The target is a DUF3791 domain-containing protein from the FCB group of bacteria, and the binder is a nanobody.

Target sequence: MTYEQLDFTTYCIGLLACRLGMNQRDVYDKLKESSILDDYIVKAYEVLHTFSSDYIADDLLGYMKEKGVIE

Starting nanobody: DVQLVESGGGSVQAGGSLRLSCAASGKTGSIYHFGWFRQAPGKEREGVAAGNTYNGATYYADSVKGRFTVSLDNAENTVYLQMNSLKPEDTALYYCAALFLVRVGGRLVSFDPYWGQGTQVTVSS

Backbone model:
């Protein structure tokens, strides 16, 4: 994981924590256990990081719902 | 190996229209995310438009909202960008990008990002 990927991952966790009303550790755990963090967020950095925070948050929430990580 | 090839760029006068295409070739899984990006000389690359295949949501940068439309032809594995009401500020090298789902035995194992080489769009006043 590069510095840019780590920074983006931390940013995404913050966005989701705000949207879900969860602490960042719990968000990290959900993303890690579902493999969304390693298989999606880290790998999608080059594509996703250039979009708005609202788009990124909506995309991640939608994907988490699709994978059954949240309701 | 997957290749993305952009086409449809060119020169047009302000107020004109262009349609960019991005054809994916080679063996791969399904397109999961697709997007268009642009870079003007001396500027950083910016995301212009994007879409996904899991819920159909789209994104547009504020500078192009209402003028540009992104779409995907699943049957041809081709991403499009319709650009209307073009302005000189839209002059840039336009890139497509795509994230592909890779599945083994029905299980998701990878997303792989691919970029095209770019197609030039020049809008004169």

The site is mostly helical. It offers aromatic and aliphatic side chains (Y40, A44, V47, L48, Y55, Y63), a short loop (T50, F51, S52), and charged residues that are largely acidic (D39, E46, D58, D59 and E66, against K43). Numbering runs sequentially along each chain and follows no antibody scheme. All structures and binding effects here come from computation, not measurement. Each round modifies the best design so far, the reference.

Round 1 makes the substitutions Y32E in CDR1 and L108A in CDR3. The starting nanobody has no reliable placement on the target, so neither old residue has contacts to assign. Predicted affinity stays about level, the placement remains uncertain, and both substitutions are dropped.

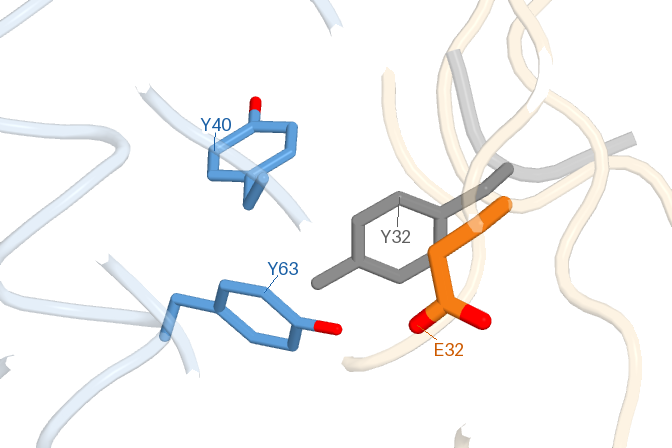
Y32E near target Y40 and Y63, with the old side chain in gray, the new one in orange and target residues in blue. Throughout, dashed lines are the polar contacts of just the one model drawn; some don't hold up in repeat predictions, and the text doesn't count them.

Round 2 tries Y32V alone, replacing the same unplaced tyrosine with a small branched side chain. The variant performs much like the start in silico and is not kept. There is still no defined interface, so valine seems no more able to anchor it than glutamate.

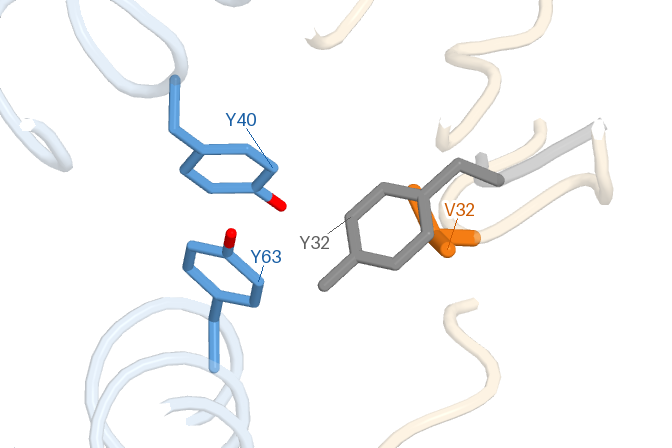
Y32V, shown with target Y40 and Y63.

Round 3 puts larger rings at other positions without assignable partners, through G51W in CDR2 and S110H in CDR3. Predicted binding is essentially unchanged. The added bulk does not settle the nanobody onto the target, and the start remains the reference.

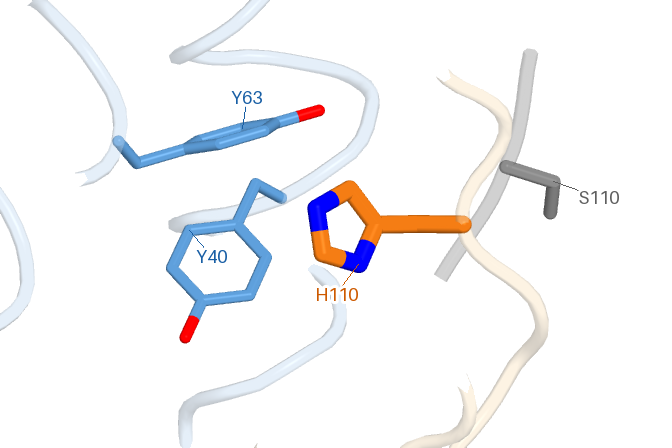
S110H near target Y40 and Y63, with the old binder superimposed on the new pose.

Round 4 combines Y32W with A57L in CDR2, again with no established contacts for the old residues. The pair is predicted to strengthen binding and becomes the reference. A defined interface now appears: W32 hydrogen-bonds to target Y40 and lies against both Y40 and Y63, while L57 rests on target Y55, D58 and D59. An indole offers a broad face and an NH donor, which plausibly suits the tyrosines, and leucine reaches surface that alanine probably cannot. Either substitution, or both, could be responsible.

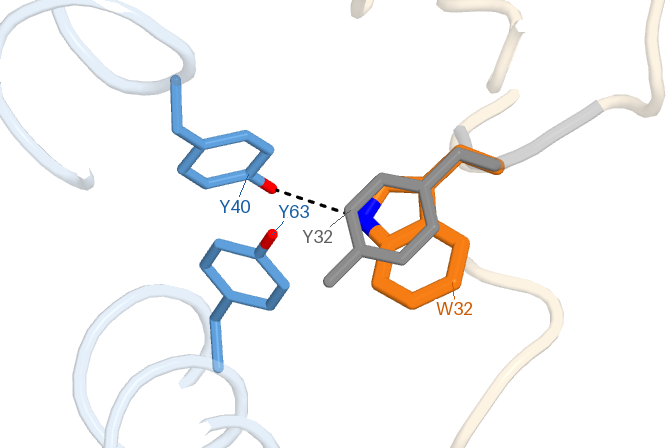
Y32W beside target Y40 and Y63.

Round 5 introduces H33Q, A50G, L57F and L99F. In the reference, H33 hydrogen-bonds to target Y40, Y55 and D59 and contacts L48. A50 meets target F51, L57 covers target Y55, D58 and D59, and L99 touches target Y40 and A44. Predicted affinity hardly moves, and the set is left behind. Q33 retains only the hydrogen bond to target Y55, G50 and F57 give up some packing, and F99 sits on target Y40 and K43. Binder P113 gains target V47, while binder F111 leaves target Y40 and Y63. Gains and losses may cancel.

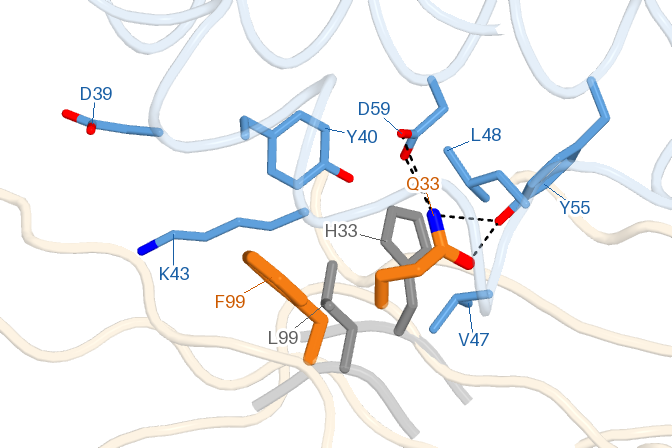
H33Q and L99F among target Y40, K43, V47, L48, Y55 and D59.

Round 6 tests H33I alone, removing the imidazole that bonds to target Y40, Y55 and D59. The result is a tie in silico, so the reference stands. I33 only grazes its surroundings, and binder P113 again picks up target V47. The histidine's hydrogen bonds appear to be worth little overall, perhaps because burying polar groups costs about as much as the bonds return.

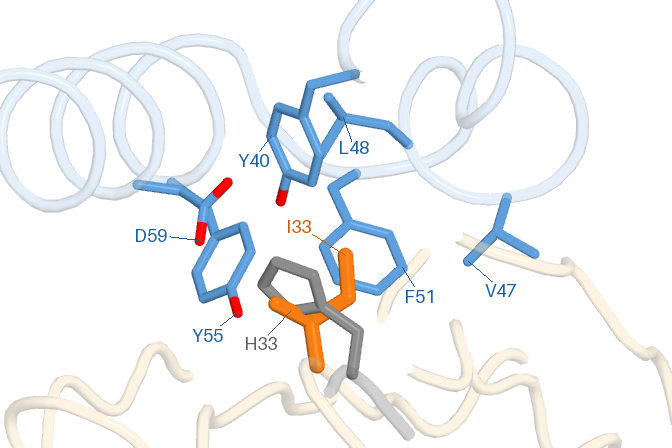
H33I surrounded by target Y40, V47, L48, F51, Y55 and D59.

Round 7 makes Y54H in CDR2, where tyrosine hydrogen-bonds to the side chain and backbone of target D59 and lies over G62. Predicted affinity rises, and H54 is carried forward. It keeps a hydrogen bond to target D59 and fits against D59, G62 and Y63, while binder H33 gains contact with target V47. The smaller ring probably sits more snugly on this helix while still giving the aspartate a partner.

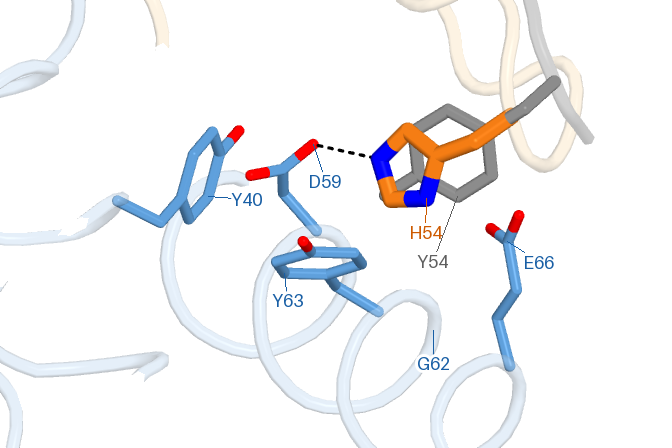
Y54H with target Y40, D59, G62, Y63 and E66.

Round 8 pairs N52T with F111K. Binder N52 hydrogen-bonds to target D59, and F111 leans on target Y40 and Y63. The variant underperforms in silico and is discarded. T52 merely brushes the target, K111 finds no lasting partner, and binder H54 loses its hold on target D59. The cost could come from the disrupted polar contacts, the missing aromatic packing, or both.

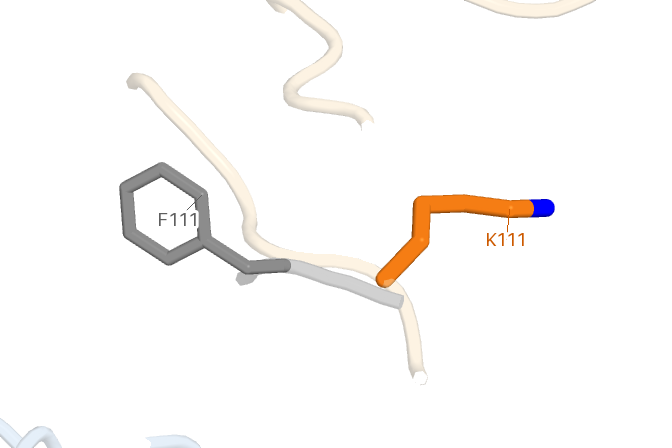
F111K, with the old binder superimposed on the new pose and no target residue near enough to draw.

Round 9 alters CDR3 with L101S and L108I. L101 has no persistent target contact, and L108 only skims target Y63. Together they are predicted to boost binding, and both enter the reference. S101 is just as detached and I108 just as peripheral, so the contacts do not explain the gain. An effect on loop conformation is possible.

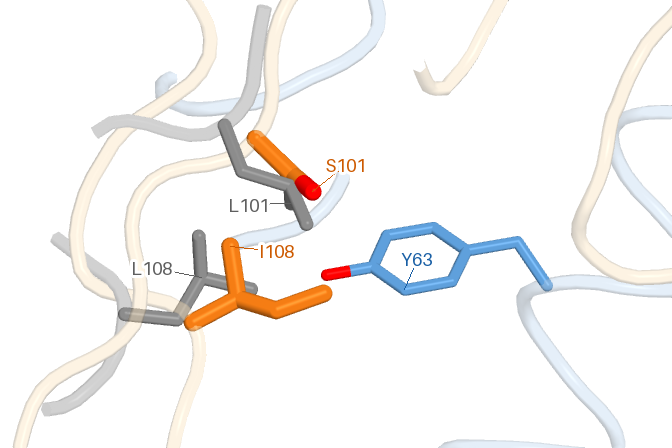
L108I and L101S, shown with target Y63.

Round 10 brings in W32I, N52R, H54Y and Y59L. W32 engages target Y40 and Y63, N52 and H54 both bond to target D59, and binder Y59 spreads across target F51, S52 and Y55. Predicted affinity falls sharply, and none is retained. The nanobody can no longer be placed with confidence. Removing large aromatics while crowding the target aspartate with bulkier residues may undo several anchors at once.

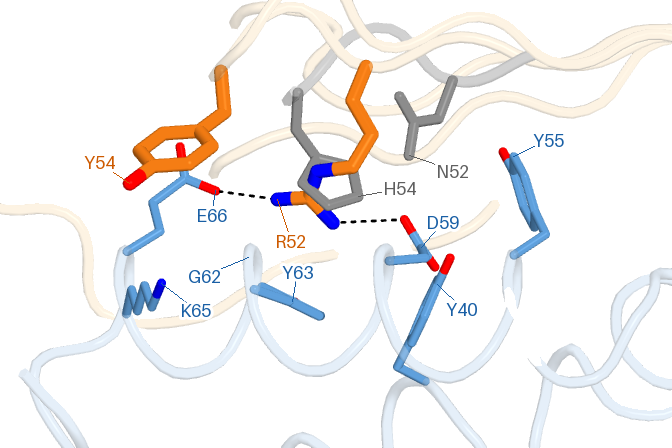
H54Y and N52R near target Y40, Y55, D59, G62, Y63 and E66.

Round 11 tries Y59K and I108Y, replacing the ring that covers target F51, S52 and Y55 and the isoleucine at the edge of target Y63. This is predicted to weaken binding greatly, leaving the reference as it is. K59 forms a salt bridge with target D58 and still meets Y55, but abandons F51 and S52, while binder Y108 remains marginal. A salt bridge, likely exposed to water, seems a poor exchange for a ring against the target loop, although Y108 may share the blame.

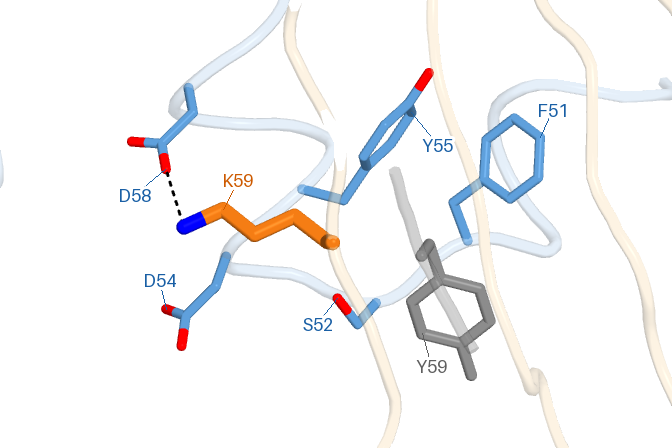
Y59K with target F51, S52, D54, Y55 and D58.

Round 12 shortens side chains with H33S and N52G. At this point H33 contacts target V47 and L48 and bonds to Y55 and D59, and N52 also bonds to target D59. The design underperforms badly in silico and is set aside. S33 and G52 make only glancing contacts, and packing by binder F37 and H54 erodes too. Trimming both residues probably leaves a hollow in the interface.

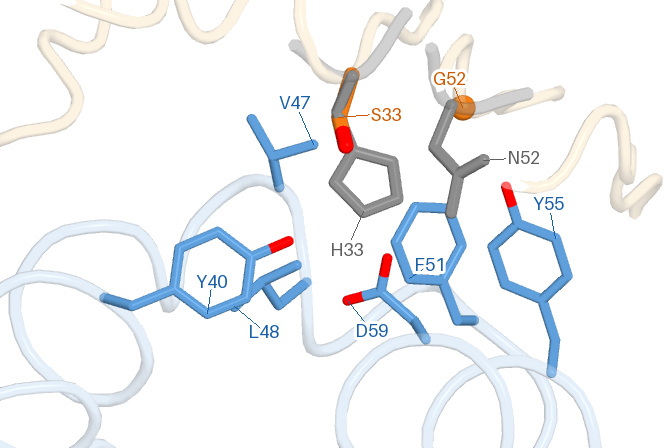
H33S and N52G among target Y40, V47, L48, F51, Y55 and D59.

Round 13 combines H33I with F100Y, S110T and P113A in CDR3. H33 still engages target V47, L48, Y55 and D59. F100 and S110 have no stable partners, and P113 lightly touches target K43 and V47. Predicted affinity rises substantially, making this the new reference. I33 nestles against target L48, Y100 stays off the target, T110 brushes target K43, and A113 brushes target V47. These sparse contacts do not account for so large a gain. H33I alone is neutral in an earlier background, so the benefit may lie in the CDR3 substitutions or in how the changes work together.

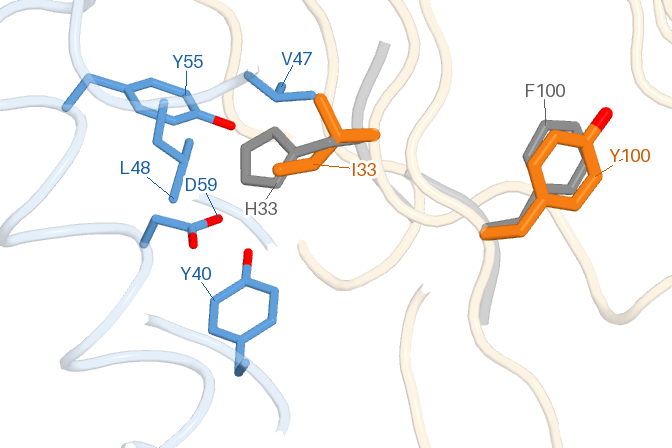
H33I and F100Y, shown with target Y40, V47, L48, Y55 and D59.

Round 14 makes Y59F and V109I. Binder Y59 lies on target F51, S52 and Y55, while V109 just reaches target D39. The pair is predicted to diminish binding severely and is rejected. F59 keeps the same packing partners, and binder R103 even gains a salt bridge to target E66, so the contacts leave the loss unexplained. The tyrosine hydroxyl may matter, or the larger I109 may disturb CDR3.

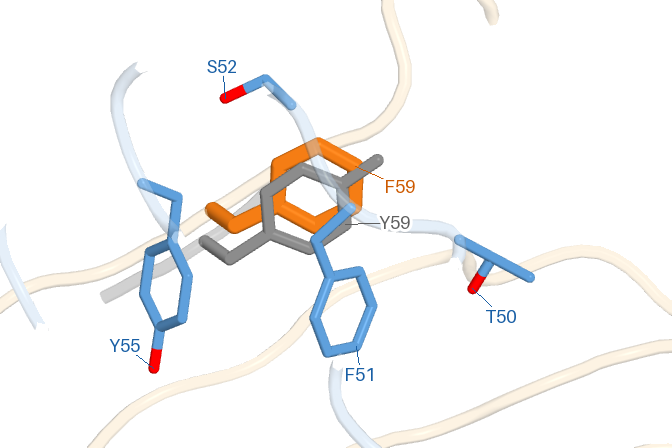
Y59F beside target T50, F51, S52 and Y55.

Round 15 changes CDR1 with W32F and I33L. W32 bonds to target Y40 and contacts both Y40 and Y63, and I33 sits on target L48. Predicted affinity falls, so the reference holds. F32 still meets both tyrosines but cannot make the hydrogen bond, and L33 touches target V47 and L48. The backbone of binder G47 also loses its bond to target T50. Loss of the indole NH is a reasonable explanation, though the altered branching at binder position 33 could contribute.

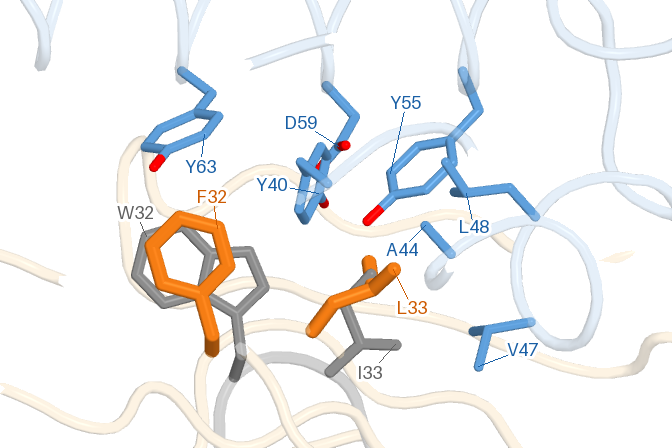
I33L and W32F with target Y40, A44, V47, L48 and Y63.

Round 16 redistributes bulk in CDR2 through N55F and L57G. Binder N55 is in loose contact with target D58, D59 and G62, and L57 rests on target Y55, D58 and D59. In silico the variant underperforms by a wide margin and is not kept. F55 settles onto target D58 and G62, but G57 scarcely reaches target Y55. The new ring apparently cannot replace the leucine's packing, and glycine may also loosen the loop.

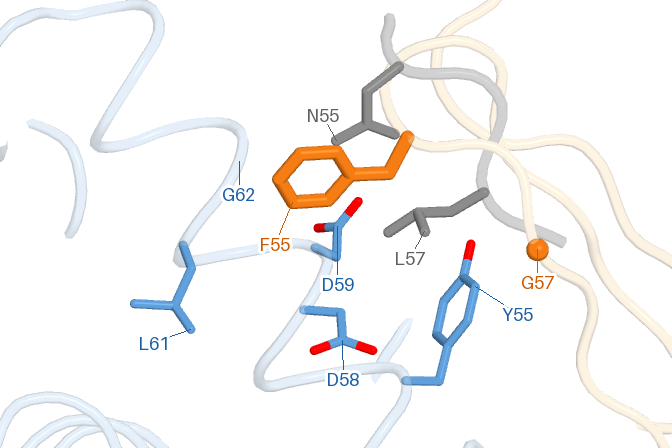
N55F and L57G near target Y55, D58, D59, L61 and G62.

Round 17 tests N52G with T110V, removing the amide that bonds to target D59 and the hydroxyl of a threonine that skirts target K43. The combination is predicted to weaken binding markedly and is dropped. The backbones of binder G51 and G52 now bond to target Y55, while V110 stays peripheral. Every variant that replaces N52 fares worse in the predictions, which suggests that its bond to target D59 matters, though it is never changed alone.

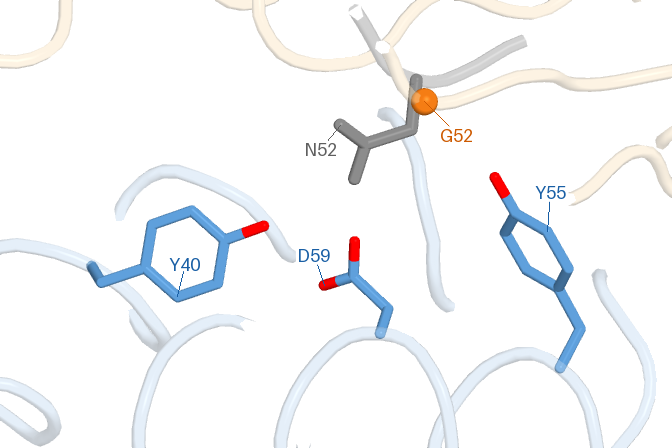
N52G with target Y40, Y55 and D59.

Round 18 applies Y59A and T110S, to the tyrosine covering target F51, S52 and Y55 and the threonine near target K43. Predicted affinity falls steeply, and the reference is unchanged. A59 holds on to target Y55 only, and S110 has no sustained contact. Uncovering the target loop is a likely cause, but reversing S110T could also give back part of the gain from round 13.

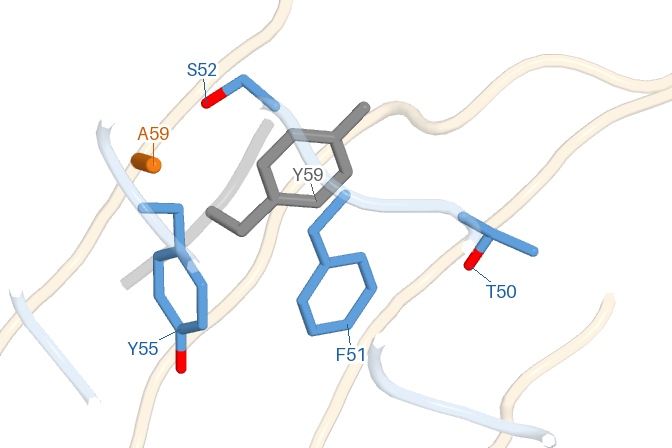
Y59A beside target T50, F51, S52 and Y55.

Round 19 makes F34M in CDR1 and V102I in CDR3, where neither old residue contacts the target consistently. The variant outperforms the reference in silico and replaces it. M34 and I102 also stay clear of the target, while binder I33 loses target L48 and binder L99 loses target Y40. The contacts offer no explanation, though repacking within the nanobody might adjust how its loops are presented.

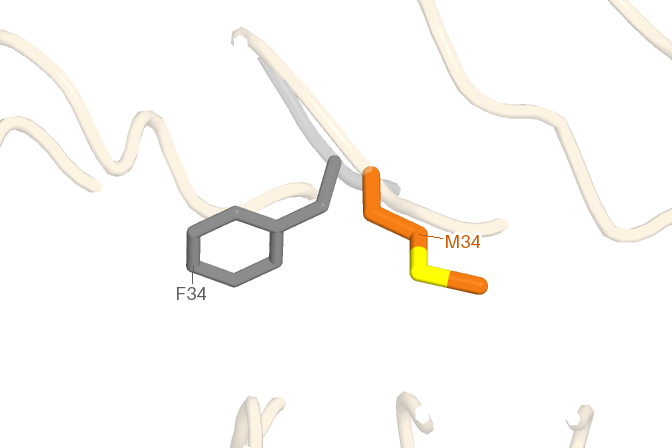
F34M, with no target residue close enough to be shown.

The design from round 19 is the best overall, with a confidently modelled interface and predicted binding far stronger than at the start. It carries Y32W, H33I, F34M, Y54H, A57L, F100Y, L101S, V102I, L108I, S110T and P113A.

Final sequence: DVQLVESGGGSVQAGGSLRLSCAASGKTGSIWIMGWFRQAPGKEREGVAAGNTHNGLTYYADSVKGRFTVSLDNAENTVYLQMNSLKPEDTALYYCAALYSIRVGGRIVTFDAYWGQGTQVTVSS

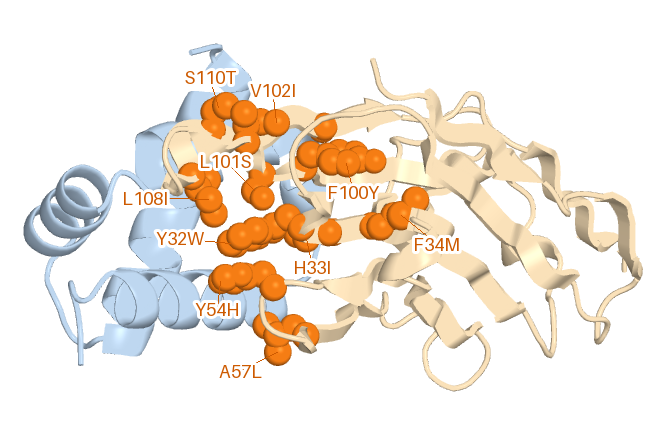
The whole final complex, with the target in pale blue, the binder in pale orange and side chains that differ from the start as orange spheres.

Against this target, the predictions favor aromatic side chains on the aromatic patches. Binder W32 and F111 cover target Y40 and Y63, with the tryptophan adding a hydrogen bond to Y40. Binder Y59 spans target F51, S52 and Y55, and a leucine at binder position 57 extends that packing to target D58 and D59. Target V47 takes hydrophobic partners in binder I33, L99 and F37. The acidic residues are best served by compact polar groups in CDR2: in the final model, N52 bonds to target Y55 and D59, N55 to target D59, and H54 to target E66. The framework also contributes, with R45 forming a salt bridge to target E46, W115 lying against that glutamate, and the G47 backbone bonding to target T50.

The predictions disfavor replacing binder W32, N52 or Y59, cutting positions 33 and 57 down to very small residues, and trading interface aromatics for lysine, even on so acidic a surface. These warnings rest on combined substitutions, so each is an inference. The predictions also favor several changes with little or no target contact, mostly in CDR3, which suggests that the residues supporting the loops deserve attention alongside those at the interface.